# A helical minibinder against ribosomal RNA large subunit methyltransferase H

The starting design was a 76-residue minibinder modelled with its second and third helices lying against ribosomal RNA large subunit methyltransferase H, from unclassified Deltaproteobacteria.

Target sequence, possibly one domain of the protein: MRLTCISIGKVKDSPQQRLCDDYGKRLSHYVRYEERTLKAIKGKFDADEIRQRESRLLLDAVPPNSIVLVLDERGETPDSQKFAAQMKLHLASGRDLTFLIGGAFGHSDEVRQRADQLLALSSLTLPHELARVVLLEQLYRAMTIVRGEPYHK

Starting binder: SFLSPEERRIFRAARRRWRRRLAGGPAARAAGRRFQRFFGSARAWMREREEDRSERLRELRRVWLEELARRARRLR

Backbone model:
């Protein structure tokens, strides 16, 4: 199984990015992990047009036949044990798994319709930089739970 | 408690700010409620992880606290 996290925008030399790199390295011990960062849409576009264009970029980057989880405030908010149980089922399926993290303007309806699951990391919208690092910490924690290792008790 | 004394002081100061906004007019109340939801999410995230002593989780807690402070400044 390949686990891919695809996001819009990257802030070099930020604490969030350094944490993402660390959790990504740790996550690679459990799964074939890939991070893809797509460039944010710039130019003379309104928020809706940017949202649509960035959403198309995300969808075009999804590997074929992948399960798609979309980070969206409208999604489910599982605790660590429930999220680990969900990850265990995905691992057992053997299918590739892709997480989509939108930019500052959120996701289009097309992205939400493509999603096999909507996932919220909290009961409110997080800034996308924080959402990335929180997702990766949660994924690493879930892997340690699935493998019975001591990170989360 | 799942928060250090320093973290507890930060959360108390943040709580005073959004509670103050809830005592104001409609726009102030709306901003206060949005911040209250972020405040609750930050606390819940930290509570679930109270047993974790790793340095990288301590760094992520700091990132959460910095975002809490940033949002609290925007309530003014």
């Amino acid at each position: 199984m390949r686990l891919t996290c695809i996001s819009i925008g990257k802030v070099k030399d930020s604490p969030q990015q350094r944490l993402c790199d660390d959790y990504g390295k740790r996550l690679s011990h459990y799964v074939r992990y890939e991070e893809r960062t797509l460039k944010a849409i710039k130019g003379k576009f309104d928020a809706d047009e940017i949202r649509q264009r960035e959403s198309r970029l995300l969808l075009d980057a999804v590997p074929p036949n992948s399960i798609v989880l979309v980070l969206d405030e409208r999604g489910e908010t599982p605790d660590s044990q429930k999220f680990a149980a969900q990850m265990k089922l995905h691992l057992a399926s053997g299918r590739d798994l892709t997480f989509l993290i939108g930019g500052a303007f959120g996701h289009s309806d097309e992205v939400r319709q493509r999603a096999d699951q909507l996932l919220a990391l909290s009961s409110l919208t997080l800034p996308h930089e924080l959402a990335r690092v929180v997702l990766l910490e949660q994924l690493y924690r879930a892997m340690t739970i699935v493998r019975g290792e001591p990170y989360h008790k | 408690s799942f928060l250090s004394p320093e973290e507890r002081r930060i959360f108390r100061a943040a709580r005073r700010r959004w509670r103050r906004r809830l005592a104001g007019g409609p726009a102030a109340r709306a901003a206060g409620r949005r911040f209250q939801r972020f405040f609750g999410s930050a606390r819940a995230w930290m509570r679930e992880r109270e047993e974790d002593r790793s340095e990288r989780l301590r760094e992520l807690r700091r990132v959460w606290l910095e975002e809490l402070a940033r949002r609290a400044r925007r309530l003014r």

On binder helix 2, Arg37, Phe38 and Ser41 lay along the target loop from Ser122 to Leu126. Further along, Glu48 reached target Ser80, while Trp45 and Arg49 met target Glu137. Asp52, in the binder's connecting loop, touched target Arg141 and Tyr151. Helix 3 ran back across target Tyr23, Leu19, Val133 and Leu130, with binder Leu60 and Trp64 supplying hydrophobic bulk.

All structures and outcomes here came from computational prediction, and none was measured at the bench. A script chose the substitutions, making each variant from the current lead, the best design up to that point.

## Around target Glu137

The substitution p.Arg49Met, in helix 2, gave a predicted loss. The arginine had formed a salt bridge with target Glu137 and a hydrogen bond to Gln138, and had packed against target Arg141 despite their shared charge. Methionine is long and flexible but cannot replace those polar interactions, which probably accounted for the loss. The variant could not be placed reliably, so its own contacts were unknown.

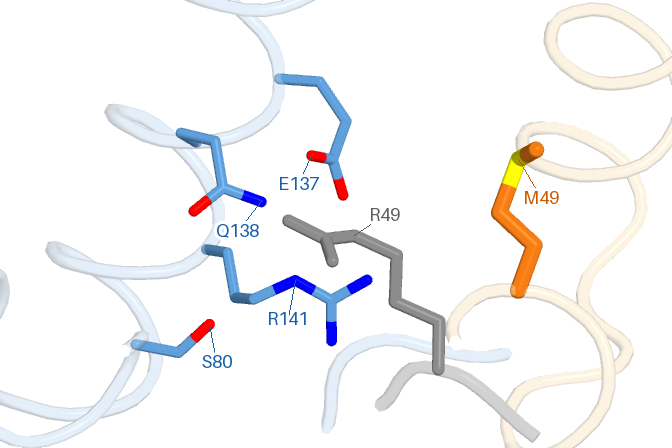
Binder p.Arg49Met, with the old side chain in gray, the new one in orange, and target Ser80, Glu137, Gln138 and Arg141 in blue. Only one of the repeated predictions is pictured each time, with dashes for its possible hydrogen bonds; the text goes by what most predictions agree on, which may be fewer bonds.

With p.Leu60Met + p.Arg71Ala, both in helix 3, predicted affinity was far lower. Leu60 had rested on target Leu19, Val133 and Glu137, and Arg71 had hydrogen-bonded to the backbone of target Thr125. Alanine cannot make that side-chain bond, and the more flexible methionine may have fitted less well than leucine. No trustworthy complex emerged, and the two effects could not be separated.

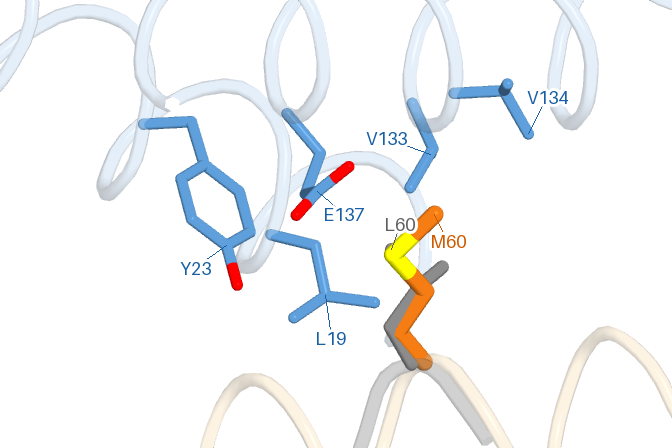
Binder p.Leu60Met with target Leu19, Tyr23, Val133, Val134 and Glu137.

A predicted gain came from p.Leu57Thr, near the start of helix 3. Leucine had packed against target Glu137, whereas the smaller threonine only grazed target Tyr23 and Tyr151. Around it, the backbone of binder Glu48 gained a hydrogen bond to target Arg141, binder Arg56 gained one to the Tyr151 backbone, and binder Leu60 reached Tyr23. Glu48 lost its packing on target Ser80, and Asp52 its salt bridge to Arg141. The benefit may therefore have come from the neighbours resettling. This variant became the current lead.

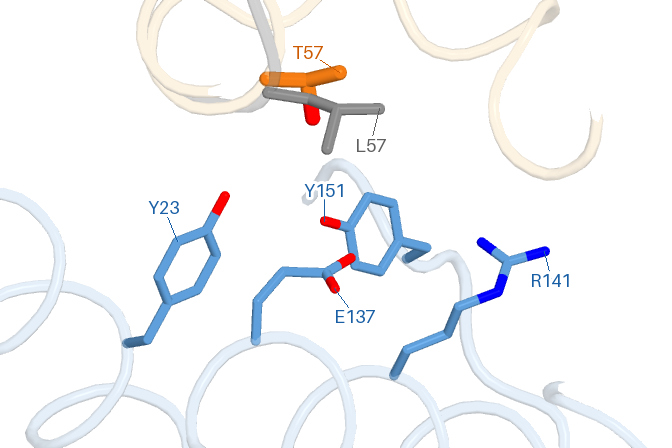
Binder p.Leu57Thr with target Tyr23, Glu137, Arg141 and Tyr151.

Against that lead, p.Thr57Val + p.Leu60Val lowered predicted affinity. Val57, like threonine, hardly reached the target, brushing Tyr23 and Arg141. Val60 kept target Leu19 and Val133 but lost Tyr23 and Glu137, and the recently gained hydrogen bonds of binder Glu48 and Arg56 disappeared. Valine is shorter than leucine and less favourable in a helix, a plausible cost at position 60, although removing the hydroxyl at 57 may also have mattered.

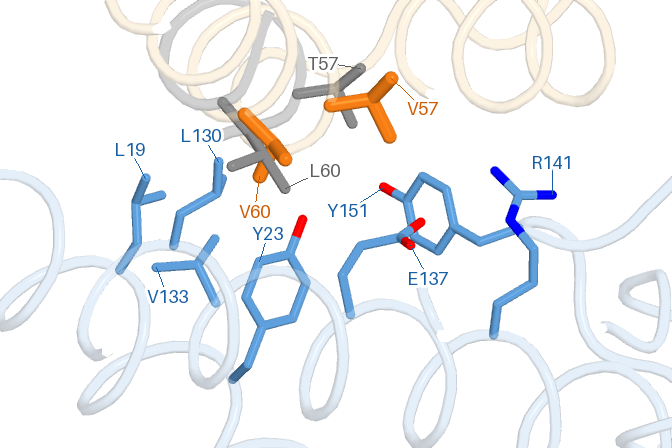
Binder p.Thr57Val + p.Leu60Val with target Leu19, Tyr23, Val133, Glu137, Arg141 and Tyr151.

## Helix 2 along target Ser80 and Ser122

The pair p.Glu48Asp + p.Leu60Val produced a large predicted loss. Glu48 had hydrogen-bonded to both the side chain and the backbone of target Ser80. Aspartate, one carbon shorter, lost the bond to the Ser80 backbone, though it also escaped the nearby negative charge of target Asp79. Val60 again lost target Glu137, and a new contact between binder Asp52 and target His152 did not compensate. Reach seemed to matter, but neither shortening was tested alone.

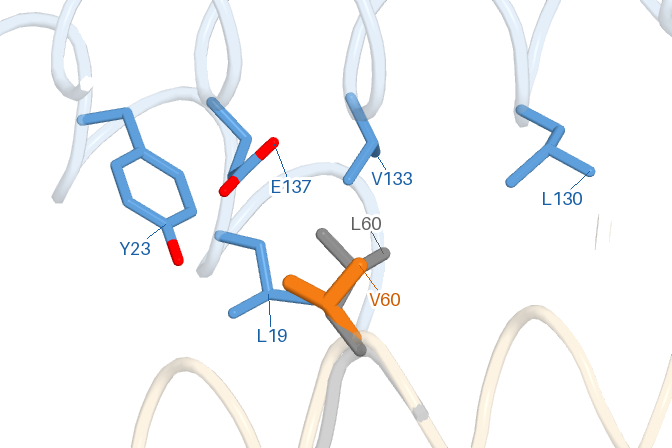
Binder p.Leu60Val with target Leu19, Tyr23, Leu130, Val133 and Glu137.

Predicted affinity fell with p.Trp45Phe. In the current lead, the tryptophan both packed against target Glu137 and donated a hydrogen bond to it. Phenylalanine preserved the packing but has no ring NH to donate. The missing bond, or the smaller ring, was the likely cost in this setting.

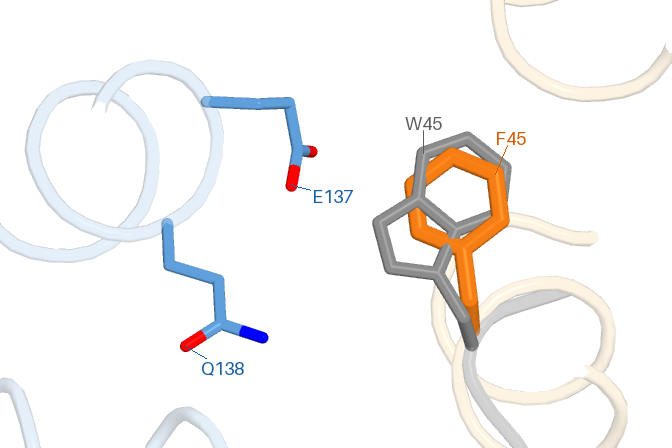
Binder p.Trp45Phe with target Glu137 and Gln138.

The variant p.Ser41Thr left predicted affinity essentially unchanged. Threonine still sat against target Ser122 but lacked serine's hydrogen bond to the Ser123 backbone. Binder Glu48 lost both its bond to the target Ser80 backbone and its unfavourable proximity to Asp79, and binder Arg49 stopped packing on target Arg141. These changes were apparently small or offsetting, and the lead kept Ser41.

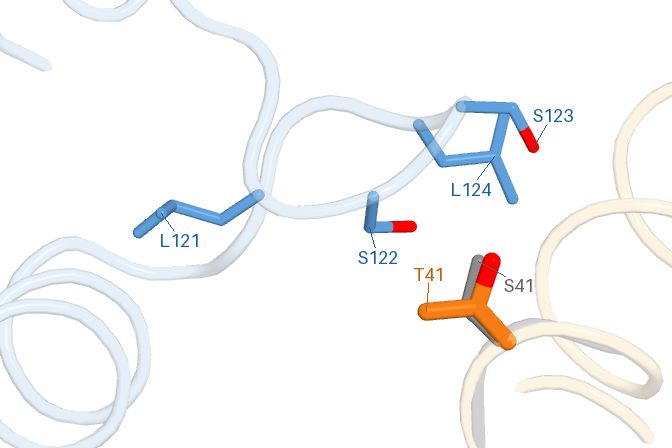
Binder p.Ser41Thr with target Leu121, Ser122, Ser123 and Leu124.

Reversing a charge with p.Glu48Arg made predicted affinity much lower. A positive residue might have seemed a good partner for target Asp79, but glutamate had been making two hydrogen bonds with target Ser80. Arginine is bulkier and its side chain is a donor, so it probably could not take over the carboxylate's role as an acceptor. The prediction gave no dependable placement for this variant.

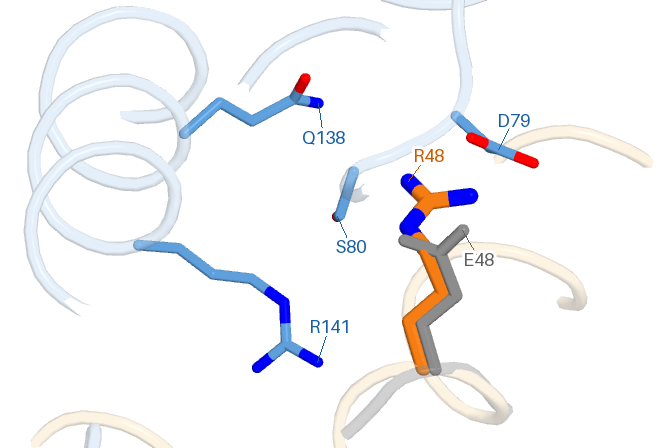
Binder p.Glu48Arg, laid onto the earlier design's pose, with target Asp79, Ser80, Gln138 and Arg141.

## Helix 3 and the connecting loop

For p.Arg19Glu + p.Val63Leu, predicted affinity was higher. Binder position 19, in helix 1, had no consistent target contact with either side chain, while position 63 packed against target Gln16 before and after. New contacts appeared elsewhere: binder Arg34 with target Leu124, binder Asp52 with target His152, and a hydrogen bond from binder Arg56 to the target Lys153 backbone. Leucine's longer reach and greater helix preference may have helped, as might reducing the positive charge of an arginine-rich binder. Neither was isolated, and both were carried forward.

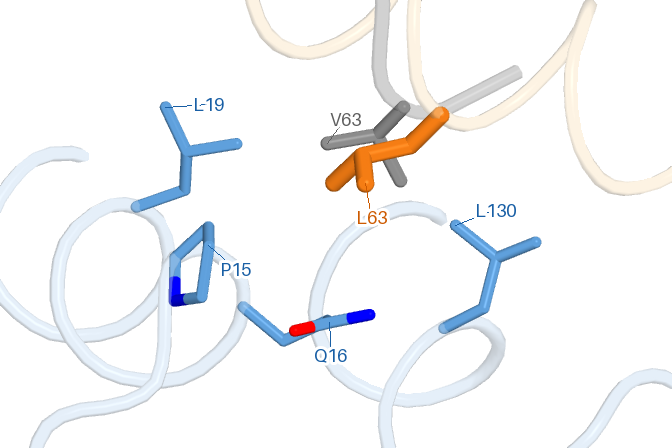
Binder p.Val63Leu with target Pro15, Gln16, Leu19 and Leu130.

Combining p.Arg43Glu + p.Thr57Met brought a further predicted gain. Position 43, in helix 2, made no lasting target contact in either form. Met57 restored the packing on target Glu137 that threonine had lacked, perhaps because an unbranched chain could fit there without crowding its neighbours. Relative to the lead, hydrogen bonds were gained from binder Arg49 to target Gln138, from Asp52 to target Tyr151, and from the Arg37 backbone to target Ser123. Binder Arg56 lost its bond to target Lys153, and Trp45 lost both contacts with Glu137, suggesting that these were dispensable here. The credit belonged to the pair, and both substitutions entered the current lead.

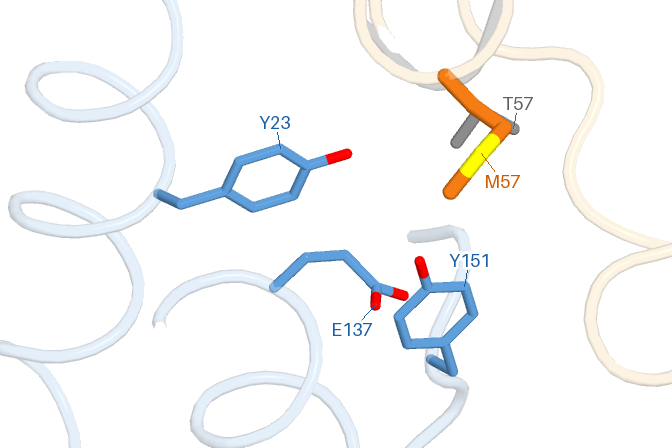
Binder p.Thr57Met with target Tyr23, Glu137 and Tyr151.

The variant p.Asp52Tyr + p.Glu59Ser showed a large predicted loss. Asp52 had packed against and hydrogen-bonded to target Tyr151, and Glu59 had lain against target Leu19. Neither replacement held a steady contact, and the binder adopted a different pose. A bulky ring may have suited the loop poorly, or serine may have been too short to reach Leu19, but the repositioning made any local explanation uncertain.

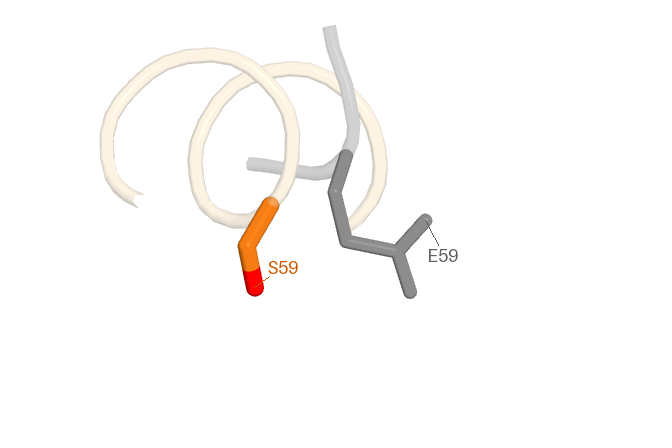
Binder p.Glu59Ser, with the old binder laid onto the new pose and no target residue close enough to be drawn.

## The polar contacts of helix 2

Predicted affinity held about level with p.Ala23Arg + p.Ser41Thr. Binder position 23, in helix 1, had no regular contact with the target before or after. Thr41 again kept target Ser122 and lost the bond to the Ser123 backbone, and the backbone of binder Arg37 also let go of Ser123. This second neutral result suggested that the Ser41 hydrogen bond contributed little. Neither substitution was retained.

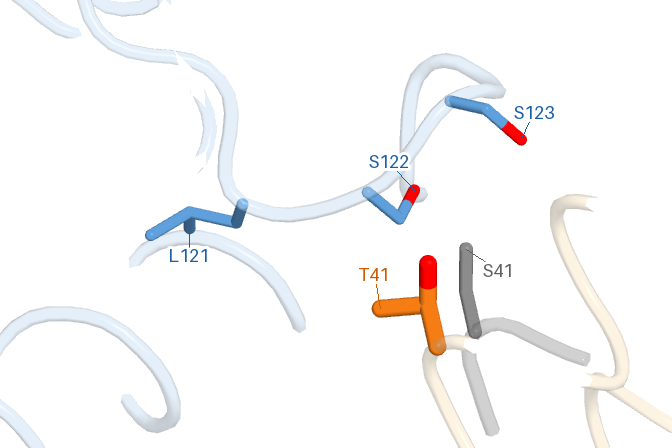
Binder p.Ser41Thr with target Leu121, Ser122 and Ser123.

With p.Arg49Ile + p.Glu59Ala, predicted affinity dropped sharply. Isoleucine only skimmed target Glu137 and Arg141, giving up the salt bridge and the hydrogen bond to Gln138. The backbone of binder Phe38 also lost a bond to target Ser123. Ala59 still touched target Leu19, so position 49 was the likelier cause, consistent with the earlier methionine result, although a contribution from 59 could not be excluded.

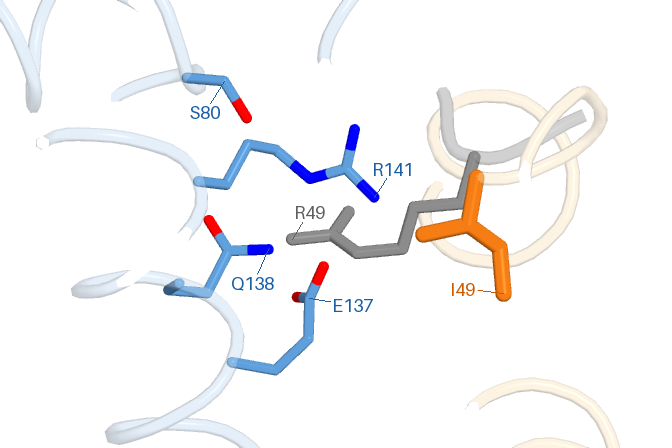
Binder p.Arg49Ile with target Ser80, Glu137, Gln138 and Arg141.

On its own, p.Glu48Lys gave a predicted loss. Lysine made neither hydrogen bond to target Ser80, formed no salt bridge with Asp79, and merely brushed Arg141. Further along the helix, binder Arg37 and Phe38 lost their backbone bonds to target Ser123, and Ser41 came away from target Ser122. Glu48 thus appeared to help seat much of helix 2.

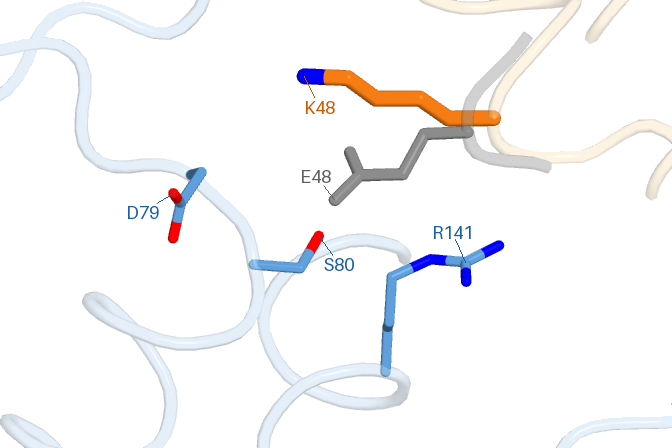
Binder p.Glu48Lys with target Asp79, Ser80 and Arg141.

The substitution p.Arg37Tyr left predicted affinity far lower, and the binder could not be positioned with confidence. In the current lead, Arg37 had bonded to target Ser123 only through its backbone, which tyrosine could in principle also do. The contacts did not explain so large an effect.

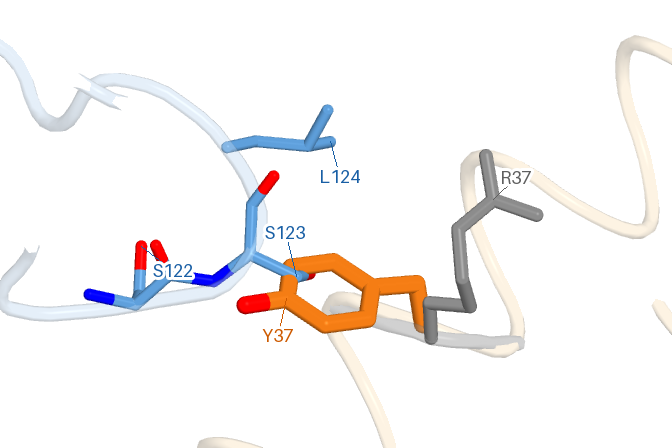
Binder p.Arg37Tyr, laid onto the earlier design's pose, with target Ser122, Ser123 and Leu124.

For p.Glu48Lys + p.Asp52Trp, the predicted loss was large. The pair removed two carboxylates, one that had bonded to target Ser80 and one to target Tyr151, and no reliable arrangement was found. Lysine alone had cost less, which suggested that tryptophan in the loop added to the damage.

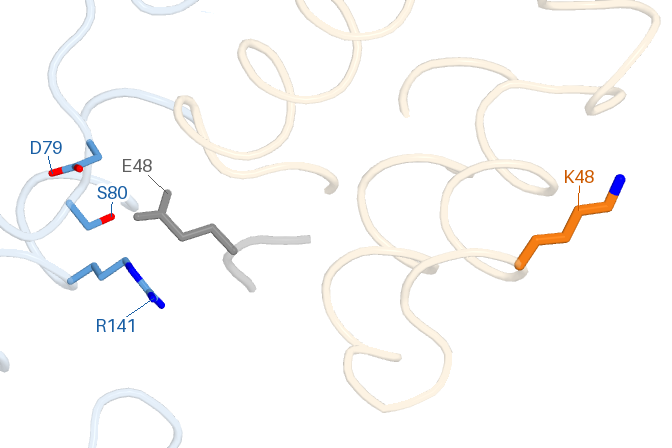
Binder p.Glu48Lys, laid onto the earlier design's pose, with target Asp79, Ser80 and Arg141.

## The whole interface

The best design carried p.Arg19Glu + p.Arg43Glu + p.Leu57Met + p.Val63Leu, with position 57 having passed through threonine. Its interface was confidently modelled, and its predicted affinity was far higher than that of the starting design.

Final binder: SFLSPEERRIFRAARRRWERRLAGGPAARAAGRRFQRFFGSAEAWMREREEDRSERMRELRRLWLEELARRARRLR

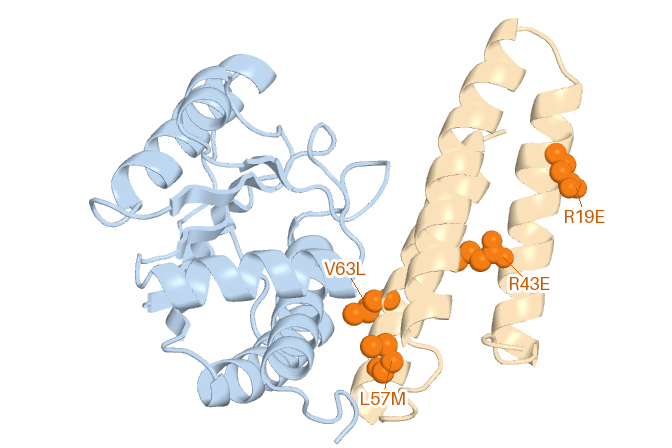
The whole final complex, with the target in pale blue, the binder in pale orange, and side chains that differ from the start as orange spheres.

The predictions favoured a binder with a polar centre: glutamate at 48 for target Ser80, arginine at 49 for target Glu137 and Gln138, and aspartate at 52 for target Tyr151. Beside it, binder Phe38, Leu60 and Trp64 covered the target's leucines and valines, although Phe38 and Trp64 were never varied. Methionine at binder position 57 and leucine at 63 were favoured, each together with an arginine-to-glutamate change away from the interface. Position 41 accepted serine or threonine, and tryptophan was preferred to phenylalanine at 45 when tested.

The changes to avoid, by these predictions, were a positive charge at binder position 48, a hydrophobic replacement at 49 and tyrosine at 37. On the less certain evidence of paired substitutions, so were large aromatics at 52 and shorter side chains at 48 or 60.